Replacements in an antibody against 3-isopropylmalate dehydratase

The target was 3-isopropylmalate dehydratase from Flavobacteriaceae, possibly just one domain of it. The site was a largely helical surface, together with neighbouring loops and strands near the N-terminus.

Target sequence: MIQIKDKNGENVEVANLTQAIEQADYFRNFAHSDKLFEKFDRKRQAYWQDMYEKLVAISNLDVEQTKK

Starting antibody Fv: VH: EVQLVESGGGLVQPGGSLRLSCAASGYTDKNHFLNWVRQAPGKGLEWVGWILMMGFIKTYAADFKRRFTFSLDTSKSTAYLQMNSLRAEDTAVYYCAKSGETDGEPVFAFSVWGQGTLVTVSS VL: DIQMTQSPSSLSASVGDRVTITCSASQDIDDVLNWYQQKPGKAPKVLIYFADILASGVPSRFSGSGSGTDFTLTISSLQPEDFATYYCQQGFNPPGTFGQGTKVEIK

Predicted structure:
Amino acid sequence: MIQIKDKNGENVEVANLTQAIEQADYFRNFAHSDKLFEKFDRKRQAYWQDMYEKLVAISNLDVEQTKK
Amino acid sequence: EVQLVESGGGLVQPGGSLRLSCAASGYTDKNHFLNWVRQAPGKGLEWVGWILMMGFIKTYAADFKRRFTFSLDTSKSTAYLQMNSLRAEDTAVYYCAKSGETDGEPVFAFSVWGQGTLVTVSS
Amino acid sequence: DIQMTQSPSSLSASVGDRVTITCSASQDIDDVLNWYQQKPGKAPKVLIYFADILASGVPSRFSGSGSGTDFTLTISSLQPEDFATYYCQQGFNPPGTFGQGTKVEIK
């Protein structure tokens, strides 16, 4: 079980790194069609962008470990 | 239409354990969150934590992470709350509630609630 | 954690009165403030998203306003079915914390 800190400093548990990256990628690009949500969408995109970058960084460390 | 049904509440002695279920039906979007929110008798609402239905990502409010564990059975669209080392102050109605970033619903707003299941922790 | 403080804790009002409930956040939450109504023995029900967007099926006598740290729920003409407890909730950061609630009683 992987644990990371999110943008708010909360511990988040991740059971499946590949699926978590896919979910973070979906959310970081998601926006409502209704412009009333534009401000909220930008904040949620920033949250999931941060999550995405952290998850990808972990995935890259795994690749570096297996190259040797 | 998404429907949520909690079950598994009951009377348990202090120090005991109980597993609550939240069965989701009508919509199985893997991009929504199931939240547990509890309410002690005569008290307000207290968020326990959330789990992303298909992303295997979960978090807890700090006060609960030692004794409570979330799990998921995706084949049954059911989330579980395992509660251990129960104390009198855990007596509450436990709700599951949907939030999500799909279908135009705001994230961290609880748009669909179950009926609640009562947990009583008493000698 | 973001602390949410509601005022008043309870109130009594007559049918037809204008009722105002306030909610204050311990830090700036933009407009990510939701309002819920809870009747005795029932689960909460969302009334308002994002400070001022009425949820589907909610009567137009309910309205919300505010941004930053100070938010208001208004019932323009109180009806008998509006006696309930009302909660604000910030959705800005996890955990999505609730205010302590405001009980509205009909005289």

All structures and binding outcomes here came from prediction, and none was measured. Numbering runs sequentially along each chain, without an antibody numbering scheme. Each step was built on and compared with the reference, meaning the best design up to that point.

Step 1. Light-chain I53M replaced a CDR-L2 isoleucine that lay against the target's Leu36. Once it was made, the antibody was predicted to grip about as tightly as the reference, which stayed in place. Methionine reached both Leu36 and Phe37, but the extra hydrophobic contact apparently added little.

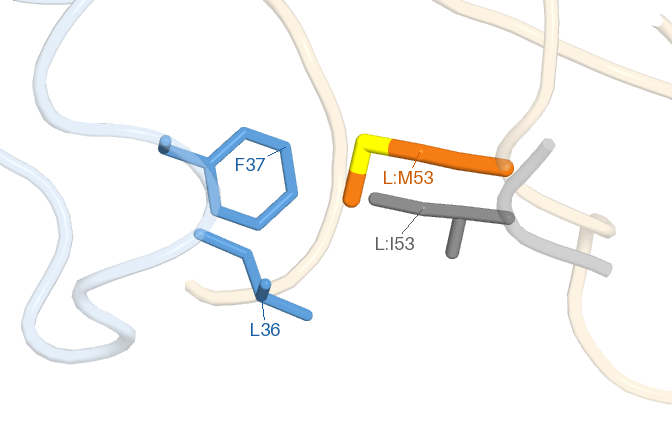
Light-chain I53M with target Leu36 and Phe37, the old side chain in gray, the new one in orange and target residues in blue. Throughout, dashed lines are the polar contacts of just the one model drawn; a bond that most other predictions lack is treated as absent in the text.

Step 2. Heavy-chain E101I removed a CDR-H3 glutamate that touched the target's Phe27 and Phe30 and formed a salt bridge with Arg44. Introducing it left predicted affinity essentially unchanged, and it was not kept. The variant could not be placed reliably on the target, so no contacts were available to explain this.

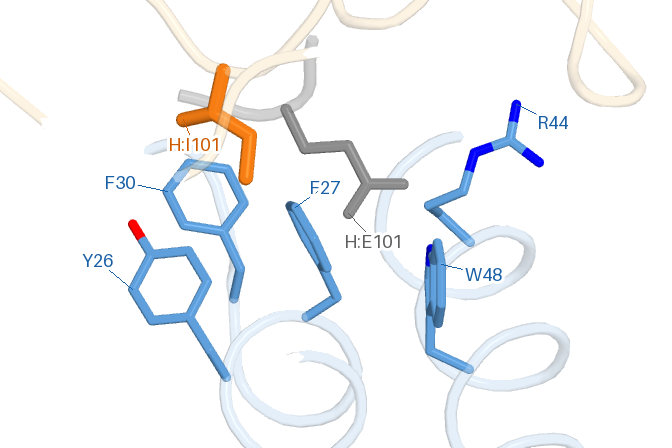
Heavy-chain E101I with target Tyr26, Phe27, Phe30, Arg44 and Trp48.

Step 3. Heavy-chain G55I/I57G came with light-chain F92A. In CDR-H2, Gly55 had grazed the target's Ala20 and Gln23, and Ile57 had rested on Ala20; in CDR-L3, Phe92 had leaned on target Lys43. The predicted verdict was detrimental, and the reference stood. No dependable pose emerged. Crowding at heavy-chain 55 or lost packing at the other positions could have been responsible.

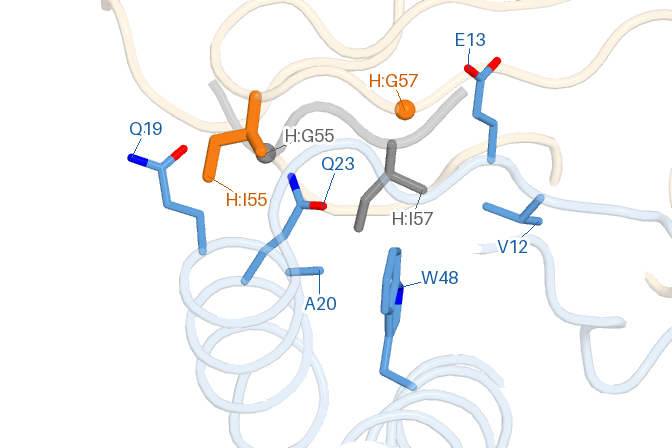
Heavy-chain G55I/I57G with target Val12, Glu13, Gln19, Ala20, Gln23 and Trp48.

Step 4. Heavy-chain V107E put a charge in CDR-H3, where valine had touched the target's Phe40 and Arg44. Of variant and reference, neither was the better predicted binder, so valine stayed. Glutamate kept the Phe40 contact, paired with Arg44 and hydrogen-bonded to Trp48. The cost of stripping water from a carboxylate may have cancelled those gains.

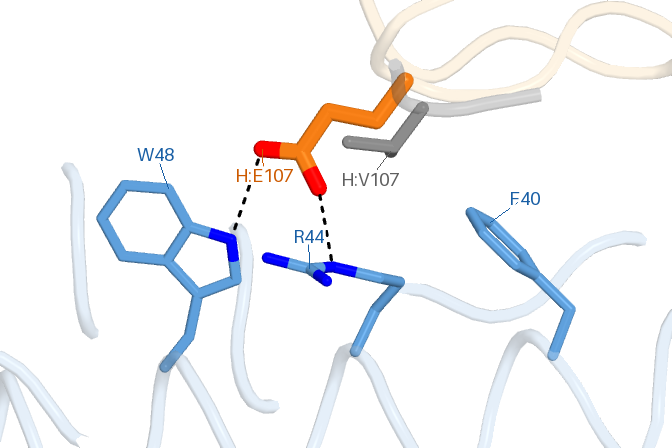
Heavy-chain V107E with target Phe40, Arg44 and Trp48.

Step 5. Heavy-chain F56S/K58F/E101I changed two loops. In CDR-H2, Phe56 and Lys58 had made backbone hydrogen bonds with the target's Ala15 and Glu13 respectively, and Phe56 had touched Gln19. Glu101 had contacted target Phe27, Phe30 and Arg44. With these replacements, the antibody was predicted to grip far more tightly, and it became the reference. Both backbone bonds survived. Ser56 nestled against target Ala15 and Asn16 and hydrogen-bonded to Gln19, while Phe58 covered target Met1, Glu13 and Ala15. Ile101 lay against target Phe27 and Phe40, its backbone bonding to His32. Since E101I alone had been neutral, the gain probably needed the CDR-H2 changes, though their shares were unresolved.

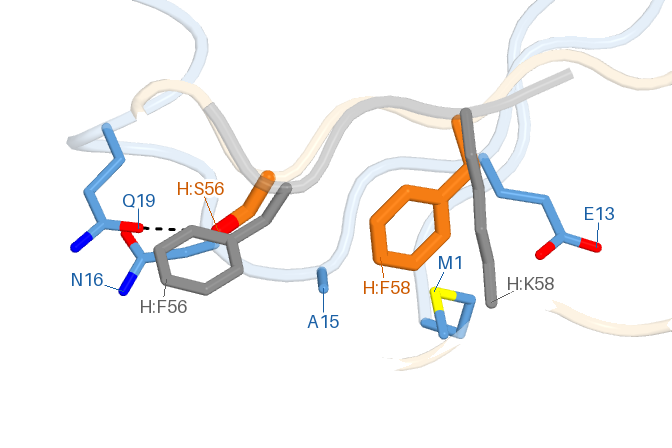
Heavy-chain F56S/K58F with target Met1, Glu13, Ala15, Asn16 and Gln19.

Step 6. Light-chain F92D replaced the ring lying against the target's Lys43. Introducing it increased predicted affinity, and it was carried forward. Aspartate still touched Lys43, now forming a salt bridge with it, and its backbone hydrogen-bonded to target Arg44. Light-chain Asn93 also engaged target Asn8. An acid probably suited this basic patch better than an uncharged ring.

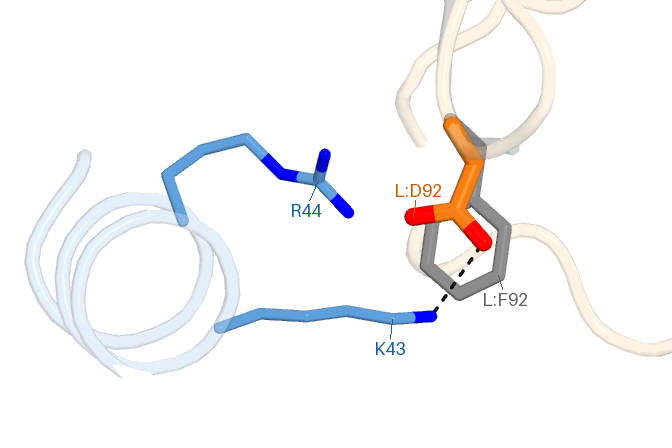
Light-chain F92D with target Lys43 and Arg44.

Step 7. Heavy-chain F108W came with light-chain F50L/N93Q. Phe108, in CDR-H3, had rested on the target's Phe40 and Arg44. Phe50, in CDR-L2, had covered target Leu36, Phe37 and Phe40, and Asn93 had hydrogen-bonded to target Asn8. The predicted effect was detrimental, and the set was dropped. Trp108 only brushed Arg44, Leu50 retained just Phe37, and Gln93 scarcely reached Asn8. Thinner packing around the target's Phe40 was a plausible cause, but no replacement was isolated.

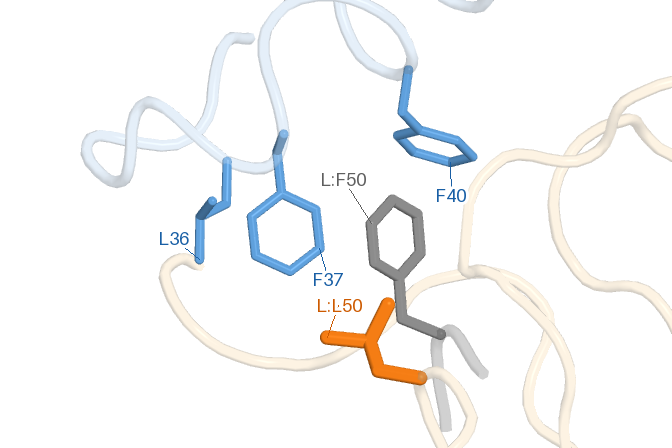
Light-chain F50L with target Leu36, Phe37 and Phe40.

Step 8. Heavy-chain D103N came with light-chain I53Y/N93A. Asp103, in CDR-H3, had touched the target's His32 and hydrogen-bonded to Ser33. Ile53 now lay against target Phe37, and Asn93 bonded to target Asn8. Of the two designs, the reference was by far the better predicted binder and was retained. Asn103 held no stable contact, Tyr53 met Leu36 instead, and Ala93 merely grazed target Arg44. Losing polar anchors on both chains may have been the main cost.

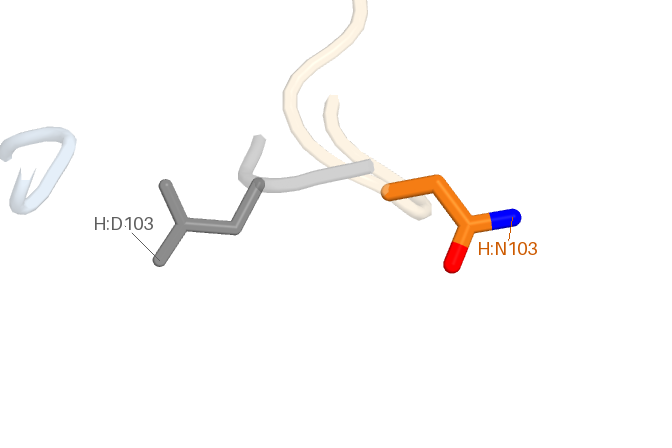
Heavy-chain D103N, with the old binder laid onto the new pose and no target residue near enough to draw.

Step 9. Heavy-chain F33Y added a hydroxyl to a CDR-H1 ring that contacted the target's Phe27 and Trp48. Once it was made, the antibody was predicted to grip more tightly, and this became the reference. Tyrosine kept only the Phe27 contact, and light-chain Asp92 and Asn93 lost some of their interactions. The contacts did not explain the gain.

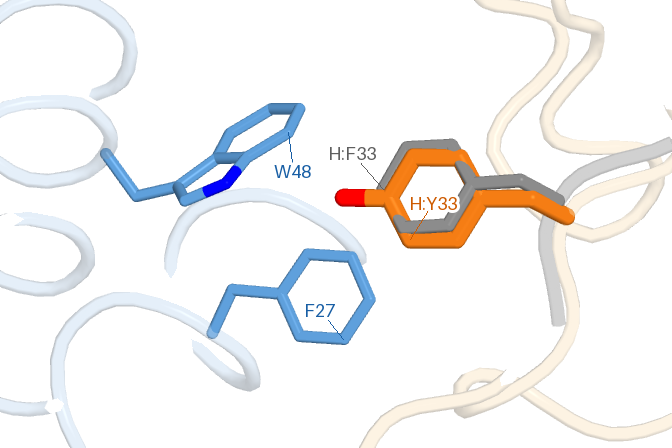
Heavy-chain F33Y with target Phe27 and Trp48.

Step 10. Heavy-chain S56Y replaced the serine that sat against the target's Ala15 and Asn16 and hydrogen-bonded to Gln19. Introducing it sharply decreased predicted affinity, so serine stayed. Tyrosine kept the backbone bond to Ala15 and touched all three residues, but the Gln19 hydrogen bond vanished, as did heavy-chain contacts with target Gln23, Tyr26 and Phe27. A large ring here may have shifted neighbouring loops, consistent with the removal of phenylalanine in step 5.

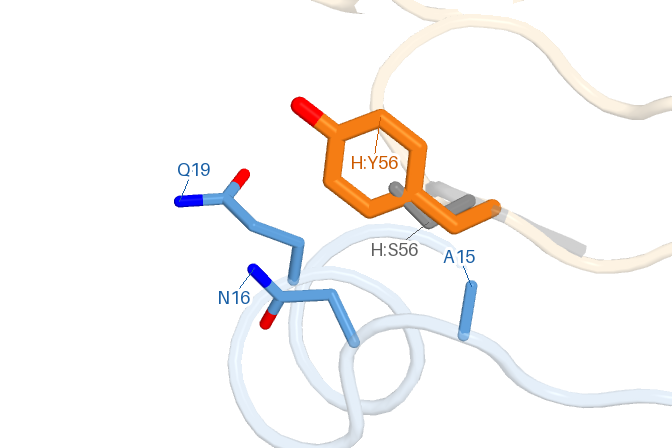
Heavy-chain S56Y with target Ala15, Asn16 and Gln19.

Step 11. Heavy-chain W50F/I57L/I101L made conservative hydrophobic changes. Trp50, in CDR-H2, had rested on the target's Trp48, Ile57 on target Ala20, Gln23 and Trp48, and Ile101 on target Phe40. The predicted verdict was strongly detrimental, and none was kept. Phe50 had no lasting contact, Leu57 traded Gln23 for target Val12 and Val14, and Leu101 only skimmed target His32. Side-chain shape seemed to matter beyond hydrophobicity, although the loss could not be apportioned.

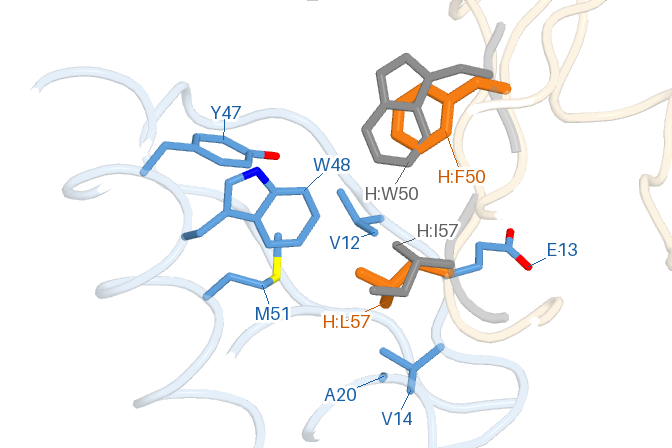
Heavy-chain W50F/I57L with target Val12, Glu13, Val14, Ala20, Tyr47, Trp48 and Met51.

Step 12. Heavy-chain M54N replaced a CDR-H2 methionine in slight contact with the target's Gln19 and Gln23. The better predicted binder was the reference, by a wide margin, so it stayed. Asparagine hydrogen-bonded to Gln23 and the Gln19 backbone, but heavy-chain Gly55 lost its backbone bonds to target Ala20 and Gln23. The new bonds may have come at the expense of a better loop arrangement.

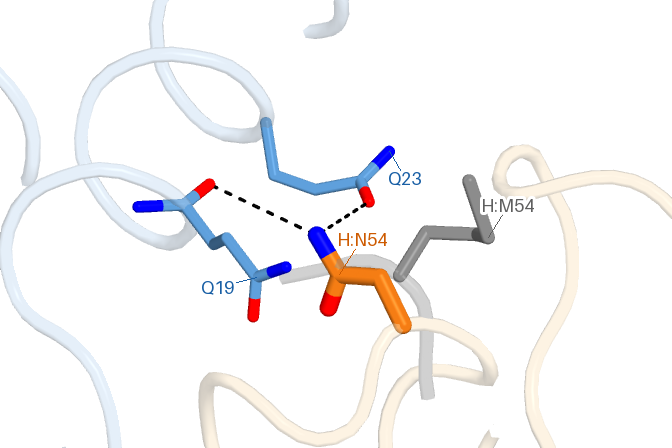
Heavy-chain M54N with target Gln19 and Gln23.

Step 13. Heavy-chain M54N/I57M/D103P altered the methionine near the target's Gln19 and Gln23, the isoleucine on Ala20, Gln23 and Trp48, and the aspartate on His32 and Ser33. With these made, the antibody was predicted to grip more loosely than the reference, which was retained. Asn54 bonded as in step 12. Met57 left Gln23 and extended to target Val12, Met51 and Leu55, while Pro103 only grazed target Tyr26. The loss was milder than with M54N alone, perhaps because broader packing by Met57 partly compensated.

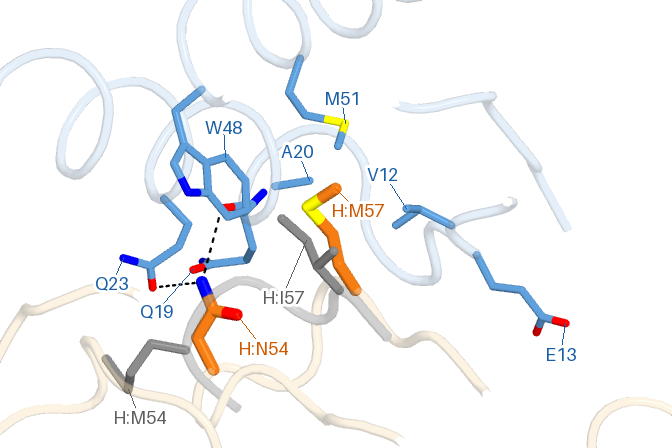
Heavy-chain M54N/I57M with target Val12, Glu13, Gln19, Ala20, Gln23, Trp48 and Met51.

Step 14. Heavy-chain F58R replaced the ring spanning the target's Met1, Glu13 and Ala15. Introducing it greatly decreased predicted affinity, and it was discarded. Arginine kept only the backbone bond to Glu13 and formed no salt bridge, much like the original lysine. This surface appeared to reward packing more than a complementary charge.

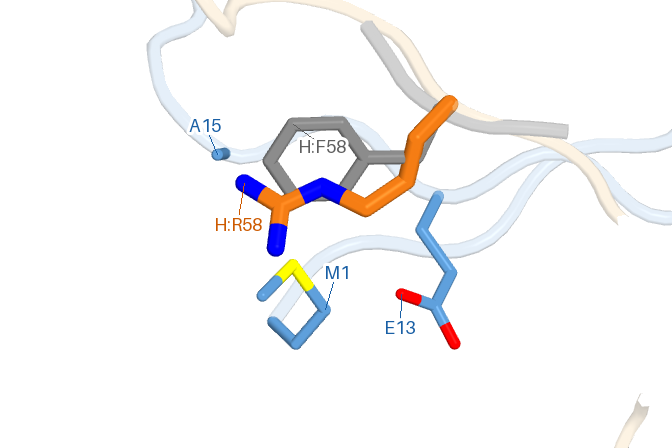
Heavy-chain F58R with target Met1, Glu13 and Ala15.

Step 15. Heavy-chain F58L put an aliphatic side chain in place of that same ring over the target's Met1, Glu13 and Ala15. The predicted effect was strongly detrimental, and phenylalanine remained. Leucine still touched Glu13 and kept the backbone bond, but missed Met1 and Ala15. Taken with lysine and arginine, this suggested a need for a broad, flat side chain.

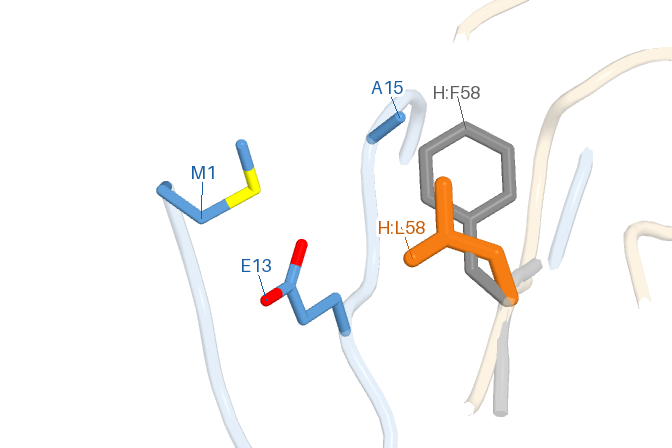
Heavy-chain F58L with target Met1, Glu13 and Ala15.

Step 16. Heavy-chain G55R/F108R came with light-chain F50L. The Gly55 backbone had bonded to the target's Ala20 and Gln23, Phe108 had rested on target Phe40 and Arg44, and Phe50 on target Leu36 and Phe37. The reference was much the better predicted binder and stayed. The variant's placement was uncertain, so crowding at heavy-chain 55, repulsion from target Arg44 and lost aromatic packing were only possible explanations.

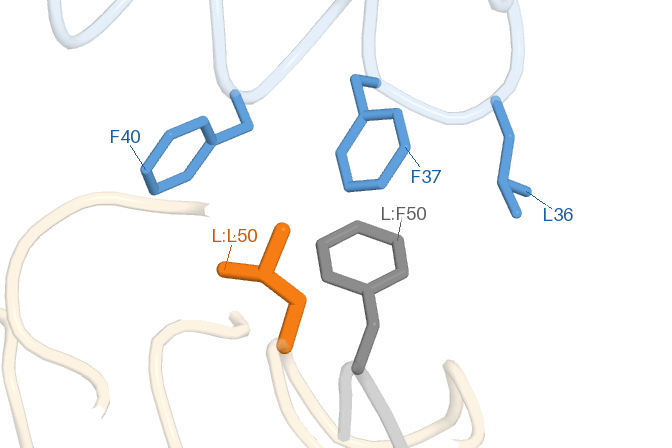
Light-chain F50L with target Leu36, Phe37 and Phe40.

Step 17. Heavy-chain N31W/D103L came with light-chain D30V. Asn31, in CDR-H1, had hydrogen-bonded to the target's Tyr26, and Asp103 to target Ser33. Asp30, in CDR-L1, had formed salt bridges with target Lys39 and Lys43. Once these were made, the antibody was predicted to grip far more loosely, and the reference stood. No trustworthy pose was obtained, but hydrophobic side chains could not have supplied the same polar bonds.

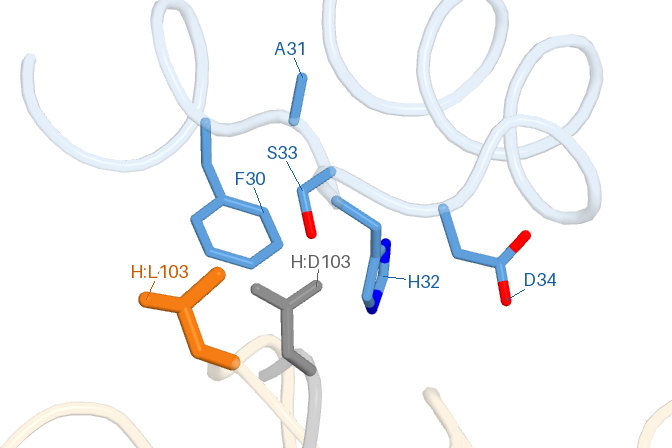
Heavy-chain D103L with target Phe30, Ala31, His32, Ser33 and Asp34.

The best design overall came from step 9 and carried heavy-chain F33Y/F56S/K58F/E101I with light-chain F92D. It was predicted to bind far better than the starting antibody, with a confidently modelled interface.

Final antibody Fv: VH: EVQLVESGGGLVQPGGSLRLSCAASGYTDKNHYLNWVRQAPGKGLEWVGWILMMGSIFTYAADFKRRFTFSLDTSKSTAYLQMNSLRAEDTAVYYCAKSGITDGEPVFAFSVWGQGTLVTVSS VL: DIQMTQSPSSLSASVGDRVTITCSASQDIDDVLNWYQQKPGKAPKVLIYFADILASGVPSRFSGSGSGTDFTLTISSLQPEDFATYYCQQGDNPPGTFGQGTKVEIK

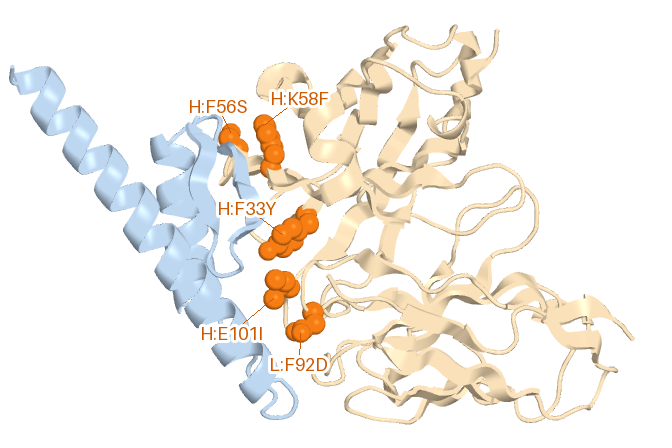
The whole final complex, with the target in pale blue, the binder in pale orange and side chains that differ from the start as orange spheres.

Against this target, the predictions favored a CDR-H2 whose backbone bonded to the target's Glu13, Ala15, Ala20 and Gln23. Single replacements supported a small polar serine at heavy-chain 56, phenylalanine at 58 and methionine over asparagine at 54. They also favored tyrosine at heavy-chain 33, beside target Phe27, and aspartate at light-chain 92, facing target Lys43.

Less certain evidence, from combined replacements, favored heavy-chain Trp50 and Ile57 against the target's Trp48, heavy-chain Ile101 and Phe108 against its Phe40, and light-chain Phe50 against its Leu36 and Phe37. It also favored keeping heavy-chain Gly55 small and preserving the polar anchors: heavy-chain Asn31 and Asp103 at target Tyr26 and Ser33, and light-chain Asp30 and Asn93 at the target's lysine pair and Asn8.

The changes to avoid, by these predictions, were a bulky ring at heavy-chain 56, leucine or a basic residue at 58, and new hydrogen bonds that displaced existing backbone ones. Extra contacts alone, as at light-chain 53 and heavy-chain 107, brought no predicted gain.